# Mutating a minibinder against the molybdopterin synthase sulfur carrier subunit

The target was the molybdopterin synthase sulfur carrier subunit: MVPRCQIDVLYFAKSAEIAGVRSETISVPQEIKASELWKELEMLHPGLADVRNQVIFAVRQEYVELGDQQLLLQPGDEVAIIPPISGG

The starting binder was: PSRLERRRALGRLMLRRFKDQRREWAREARARGEDPTDRLAAELREMFEGFDPEIRAELDAMIDRLAAELR

Folding the sequences together gives this model.
Amino acid sequence: MVPRCQIDVLYFAKSAEIAGVRSETISVPQEIKASELWKELEMLHPGLADVRNQVIFAVRQEYVELGDQQLLLQPGDEVAIIPPISGG
Amino acid sequence: PSRLERRRALGRLMLRRFKDQRREWAREARARGEDPTDRLAAELREMFEGFDPEIRAELDAMIDRLAAELR
């Protein structure tokens, strides 16, 4: 029963094209693994699976790899989905 | 920090990451027979399209300088 909070997800370049929006607000558990957060985004935007191995998160101006790293989110946090420049 | 300040910091963080990757990216562009300067600038401008105008103007100047270093 982990508390949930609302965060803003920011999409860039290819990820924004796939998601169809540059940003959206979603409700997620405050304690969540980066890989689990990614899966929630894939459920909202199935095409994101195409770039799963290419993107990285940025949370509060720190890069976070999509793995087992535990995120501790706060309401209003911004999570940026950052693709590589080589993949456009 | 304000929303604008958070977004400016994000843009600088992203650009710093891309600067570290620029040599490999230029190598790949040249292998495809492309001008790496024009390709890098275009990719970075697309990356930052959604930023606020003031932040975008600052990033555009940095992008031009970074891309010029690859000539």

Every structure and outcome described here was computed, and none was measured.

## Trial 1: M14A

Carrying M14A, the binder was predicted to bind far more weakly than the starting design. Met14, on its first helix, had rested against the target's Phe12 and Ile82, whereas the alanine variant could not be placed reliably on the target. A lone methyl group was probably too small to cover these hydrophobic side chains.

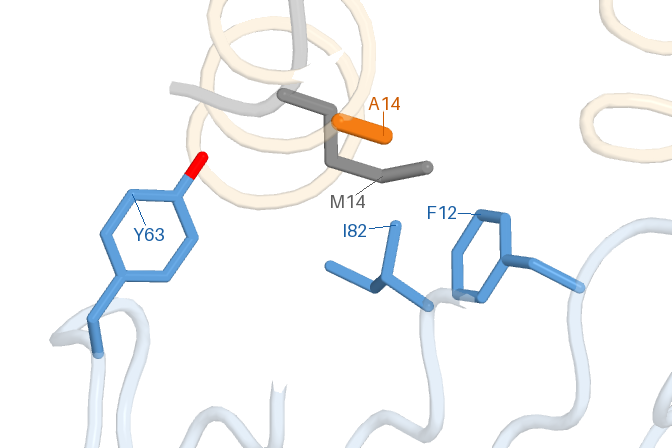
M14A, with the old side chain in gray, the new one in orange, and target residues Phe12, Tyr63 and Ile82 in blue. Throughout, dashed lines are the polar contacts of just the one model drawn; some don't hold up in repeat predictions, and the text doesn't count them.

## Trial 2: M14L

The binder was modified through M14L, and its predicted affinity fell. Leucine still reached the target's Phe12 and Ile82, but a backbone hydrogen bond to target Tyr63 disappeared and, among other shifts, binder Phe18 lost touch with Ile82. Branched leucine may have fitted this space less well than flexible methionine.

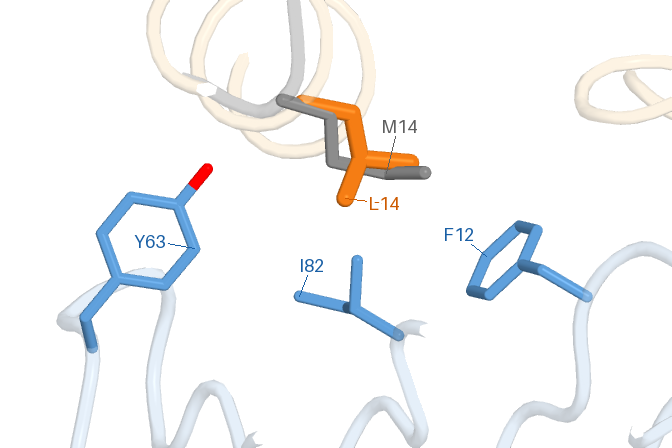
M14L beside target residues Phe12, Tyr63 and Ile82.

## Trial 3: E46I

The thing to know about E46I is that it left the predicted interaction about as strong as before. Glu46, on the binder's second helix, had sat near the negatively charged target Glu17, while isoleucine found no lasting partner. Removing the like charge brought no clear benefit, suggesting that any repulsion had been mild.

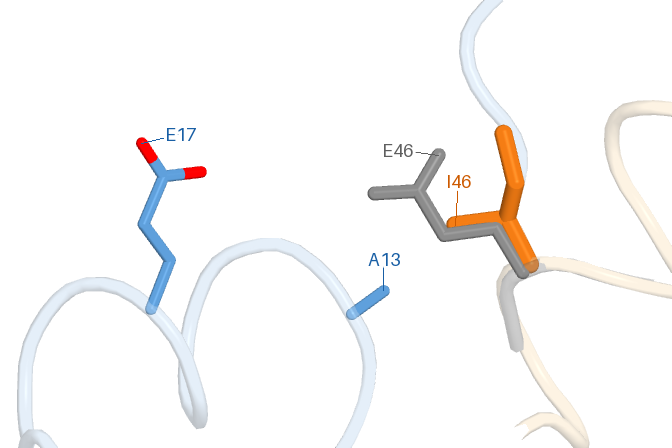
E46I beside target residues Ala13 and Glu17.

## Trial 4: L10H

With L10H, the design was expected to be a far weaker binder than the start. The binder's Leu10, on the first helix, had nestled against Phe12 and Ala80 in the target's strands. Histidine left no dependable binding arrangement, plausibly because its polar ring suited this nonpolar patch poorly.

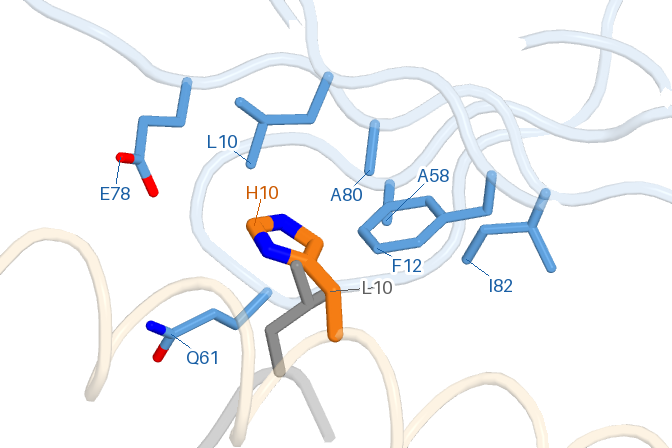
L10H among target residues including Phe12, Ala58, Ala80 and Ile82.

## Trial 5: R6K

The mutation R6K was made, and computed affinity held steady. Binder Arg6 had formed a salt bridge with target Glu78 and a backbone hydrogen bond to target Gln61. Lysine only grazed the target's Gly76 and Glu78, but binder Arg7 kept its own salt bridge to Glu78, which may have sufficed.

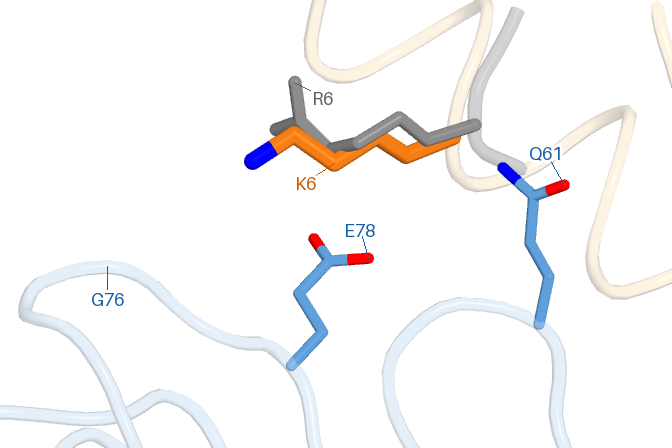
R6K beside target residues Gln61, Gly76 and Glu78.

## Trial 6: M47H

M47H made little difference to the modelled strength of binding. Met47, on the binder's second helix, had leaned on the target's Ala13 and Pro83. Histidine kept Ala13, reached target Ile85 and hydrogen-bonded to the target backbone at Pro83 and Pro84. Those bonds may merely have repaid the cost of taking polar groups out of water.

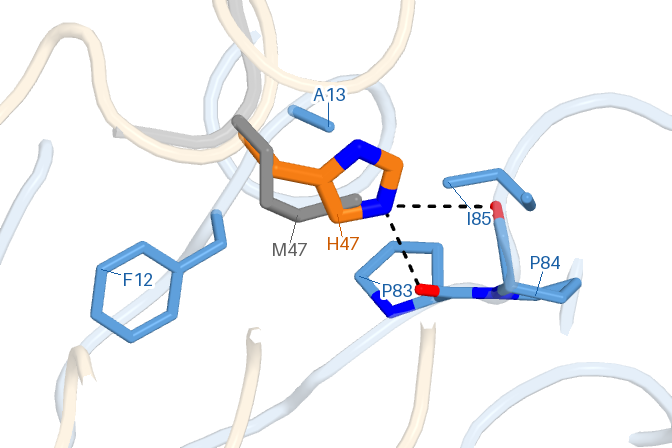
M47H beside target residues Phe12, Ala13, Pro83, Pro84 and Ile85.

## Trial 7: L10R and E43D

Carrying L10R and E43D, the binder was predicted to be far weaker than the start. Its Leu10 had lain against the target's Phe12 and Ala80, and its Glu43 had only brushed target Ile85. The variant had no trustworthy placement. A charge in the hydrophobic patch was the likelier cause, although the two mutations were not tested separately.

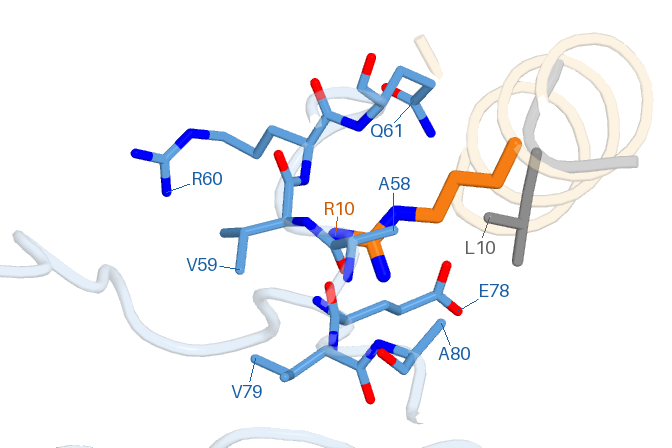
L10R, overlaid on the earlier design's pose, near target residues including Ala58, Gln61, Glu78 and Ala80.

## Trial 8: M14Q

When the binder was altered through M14Q, its predicted affinity dropped sharply. No convincing complex emerged to replace the one in which methionine met the target's Phe12 and Ile82. Glutamine is about as long as methionine but ends in a polar amide, so the position appeared to need hydrophobic character as well as reach.

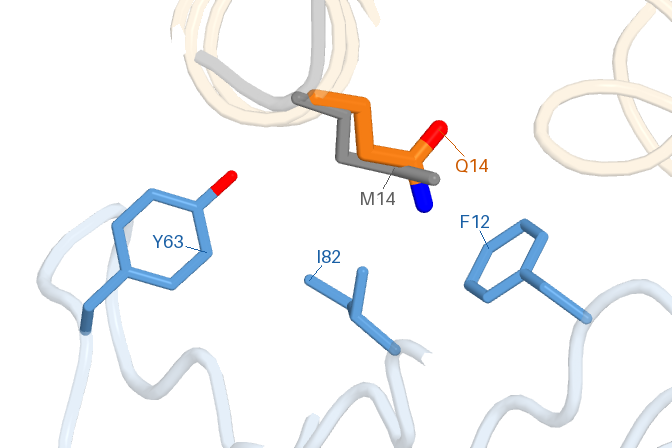
M14Q, overlaid on the earlier design's pose, near target residues Phe12, Tyr63 and Ile82.

## Trial 9: W25L

The main point about W25L is that it strengthened the predicted interaction. Trp25, on the binder's first helix, had contacted Ile85 and Ser86 in the target's C-terminal tail. Leucine kept Ile85, and binder Gln21 now lay against that residue and hydrogen-bonded to its backbone. The smaller side chain may have let the tail settle closer. This variant became the best design so far, and W25L was carried forward.

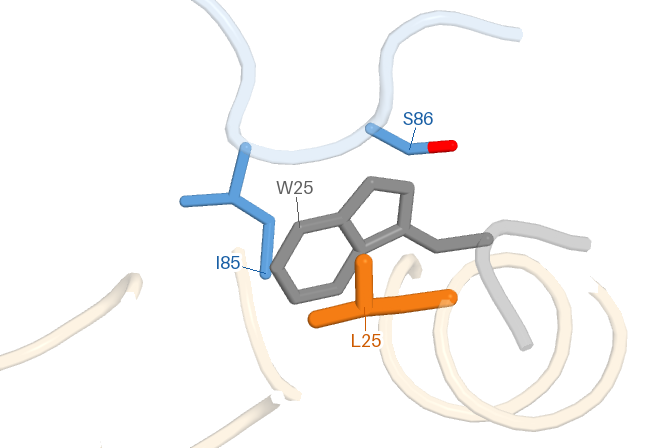
W25L beside target residues Ile85 and Ser86.

## Trial 10: L44M

With L44M added, the binder was expected to be weaker than the best design so far. Leu44, on its second helix, had supported target Ile85, but methionine made no consistent contact, and binder Gln21 lost its hydrogen bond to Ile85. In these surroundings, the swap seemed to loosen the hold on the tail.

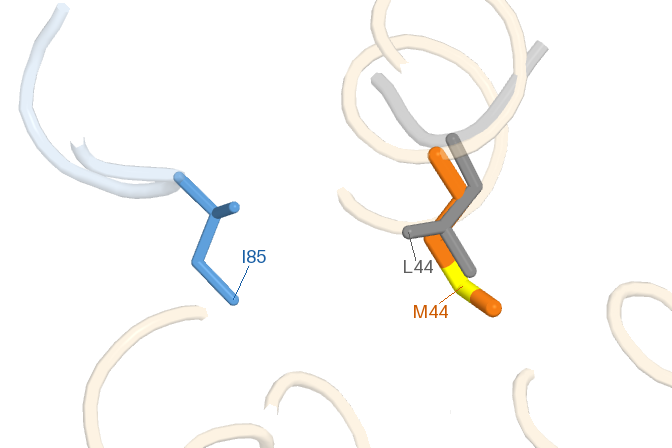
L44M beside target residue Ile85.

## Trial 11: E49D

The binder was changed through E49D, and its computed affinity stayed about level. Glu49, in a binder loop, had only skimmed target Arg22, whereas aspartate formed a salt bridge with it. Water competes for exposed charges, which could explain why the pairing added so little.

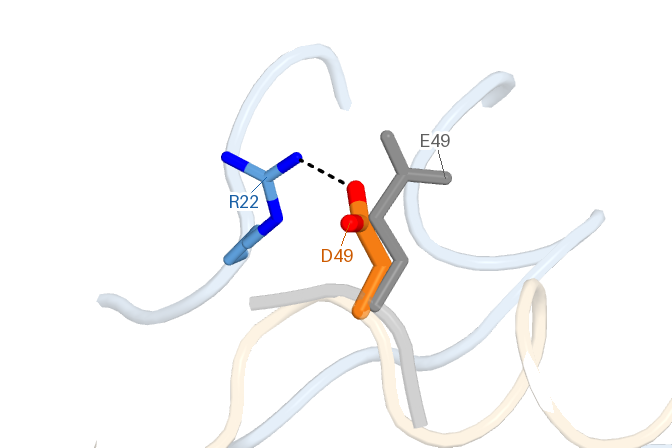
E49D beside target residue Arg22.

## Trial 12: L10M

What L10M did was weaken the predicted interaction. Methionine kept target Ala80 but exchanged target Phe12 for target Ala58. Together with the histidine and arginine variants, this suggested that binder position 10 needed leucine's shape as well as its hydrophobicity.

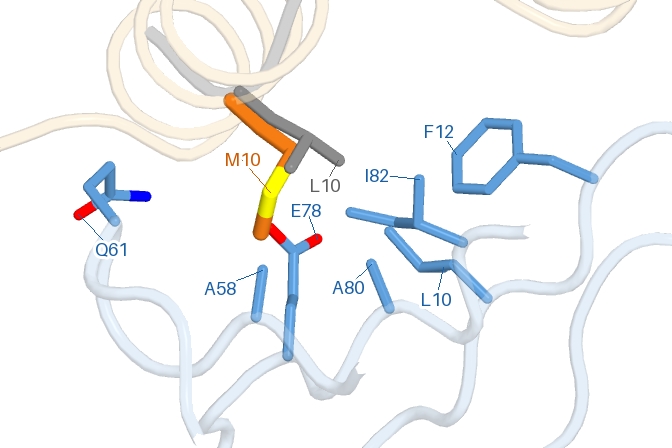
L10M among target residues including Phe12, Ala58 and Ala80.

## Trial 13: E24N

Bearing E24N, the binder was predicted to be much like the best design so far. Glu24, on its first helix, had made glancing contact with the target's Ser86 and Gly88, and asparagine settled against Gly88. The charge at this position appeared to matter little.

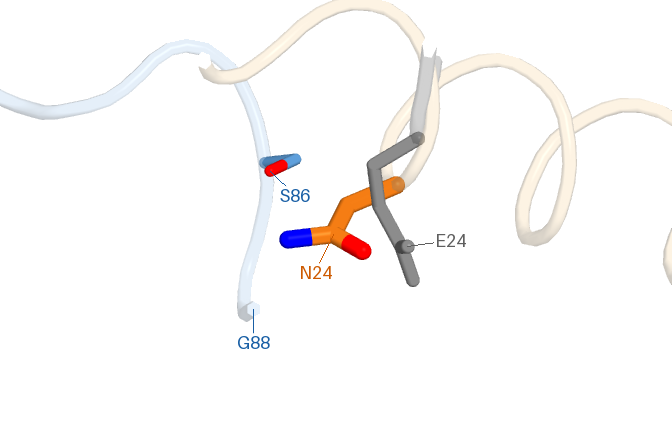
E24N beside target residues Ser86 and Gly88.

## Trial 14: G50D

G50D was introduced, and modelled affinity declined. Gly50, in the binder's loop, had scarcely met target Arg22. Aspartate formed a salt bridge with it, while binder Arg7 lost some contact with target Glu78. The contacts did not clearly explain the decline, though the loop may have needed glycine's backbone freedom.

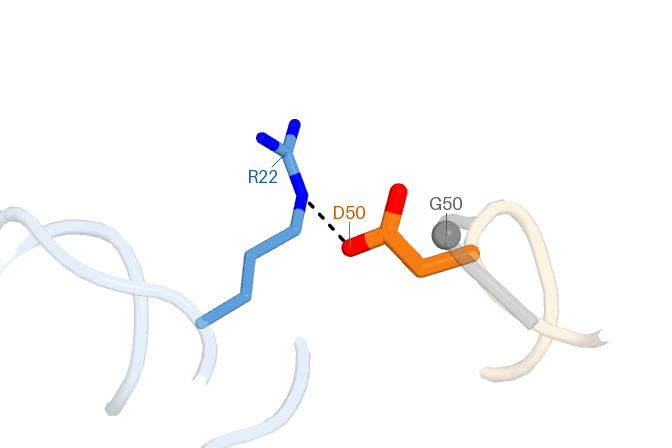
G50D beside target residue Arg22.

## Trial 15: R17K and E43A

Together, R17K and E43A left predicted binding essentially unchanged. At binder position 17, lysine lay against the target's Ile56 and Tyr63 as arginine had, in keeping with their similar long, positively charged side chains. Binder Ala43 met target Ile85 more fully than glutamate had, with no evident net benefit.

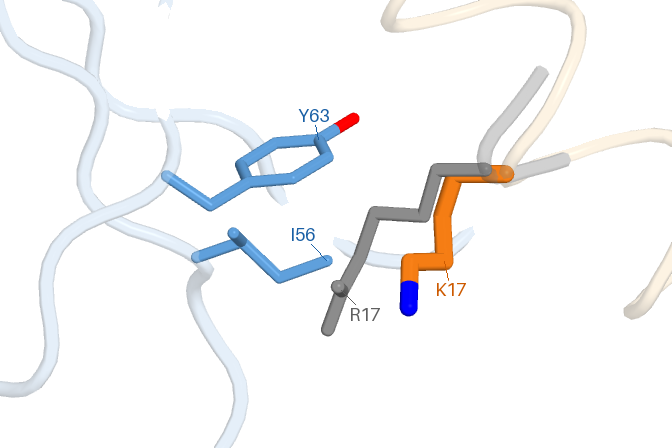
R17K beside target residues Ile56 and Tyr63.

## Trial 16: R17I

Carrying R17I, the binder was predicted to be stronger than the best design so far. At this first-helix position, isoleucine kept target Ile56 and gave up target Tyr63, as did binder Leu13, while binder Arg6 gained contact with the target's Gln61 and Glu78. A compact hydrophobic side chain probably suited Ile56 better than charged arginine or lysine. R17I was kept alongside W25L.

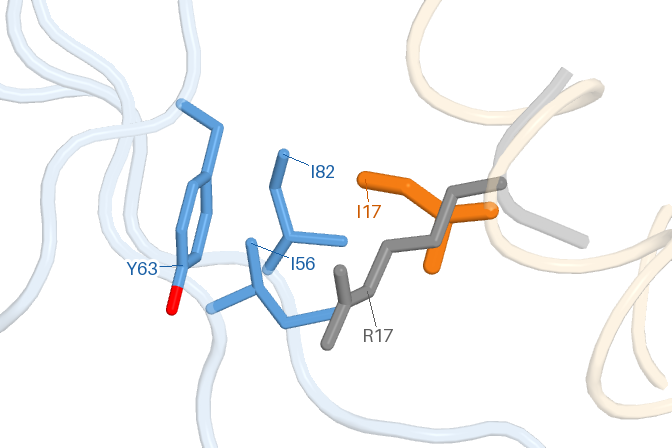
R17I beside target residues Ile56, Tyr63 and Ile82.

## Trial 17: R22A and L44M

The binder was modified through R22A and L44M, and its predicted affinity rose. Its Arg22 had lacked a stable target partner, while Ala22 lightly touched target Ile85, and its Met44 sat against Ile85, which leucine had by then only grazed. Binder Arg39 and Glu43 gained hydrogen bonds to target Gly87 and Ser86, respectively, although a few other contacts lapsed.

L44M alone had been unfavorable in trial 10, so removing the bulky arginine may have made room for methionine and the tail. R17I had also arrived since then, however, and neither new mutation could be credited separately. Both were carried forward.

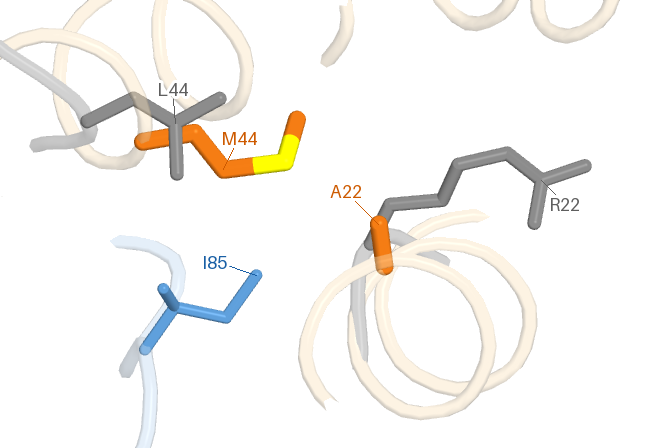
R22A and L44M beside target residue Ile85.

## Trial 18: F18Y

The upshot of F18Y was an interaction of about the same predicted strength. Phe18, on the binder's first helix, had contacted the target's Ile82 and Ile85. Tyrosine kept both, added target Pro84 and hydrogen-bonded to the backbone of target Pro83. As with M47H, an extra bond to this backbone brought no clear gain.

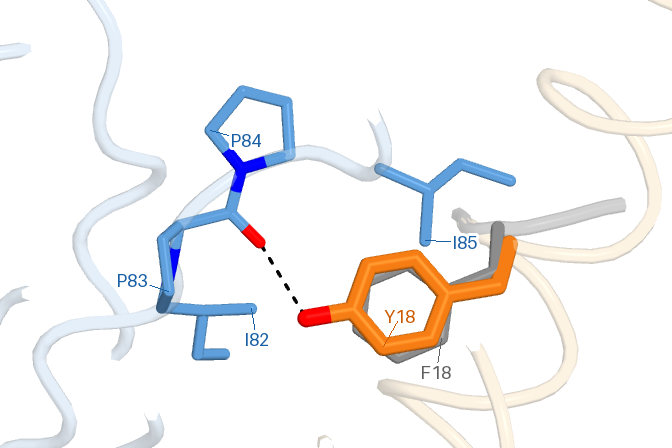
F18Y beside target residues Ile82, Pro83, Pro84 and Ile85.

## Trial 19: A9S and F51D

With A9S and F51D, the binder was expected to be weaker than the best design so far. Its Ser9 met target Gln61 as alanine had, but Asp51 in its loop lost phenylalanine's contact with target Phe12. Binder Arg7 also lost its salt bridge to target Glu78. Removing the aromatic ring was the more plausible cause, though neither mutation was tried alone.

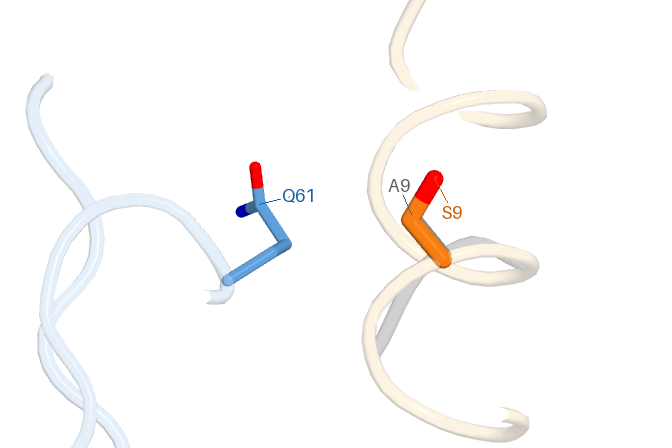
A9S beside target residue Gln61.

## The final design

The best design overall came from trial 17 and carried R17I, R22A, W25L and L44M. It was predicted to bind far better than the start, with a confidently modelled interface.

Its sequence was: PSRLERRRALGRLMLRIFKDQARELAREARARGEDPTDRLAAEMREMFEGFDPEIRAELDAMIDRLAAELR

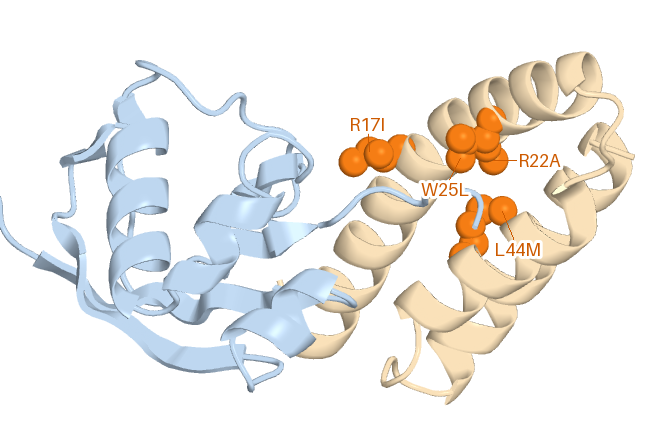
The whole final complex, with the target in pale blue, the binder in pale orange and side chains that differ from the start as orange spheres.

## What this target wants from a binder

The predictions favored well-fitted hydrophobic side chains over the target's strands. Binder Leu10 and Met14, covering the target's Phe12, Ala80 and Ile82, were the most sensitive positions, and even hydrophobic replacements fared worse. Around them, the favored binder had isoleucine at 17 against target Ile56, an aromatic ring at 18 against target Ile82 and Ile85, and probably needed Phe51 against target Phe12.

At the target's tail, the predictions preferred leucine to tryptophan at binder position 25, and favored Met44 only in the design that also held Ala22 and Ile17. Binder Gln21, Arg39 and Glu43 supplied hydrogen bonds to the tail's backbone, while Arg6 and Arg7, early in the binder's first helix, paired with target Glu78.

The models argued against polar side chains at binder positions 10 and 14, a very small one at 14, and aspartate in place of Gly50. An added salt bridge or hydrogen bond did not by itself ensure better predicted binding, and the gains appeared to come from a better nonpolar fit around the target's Ile56 and Ile85.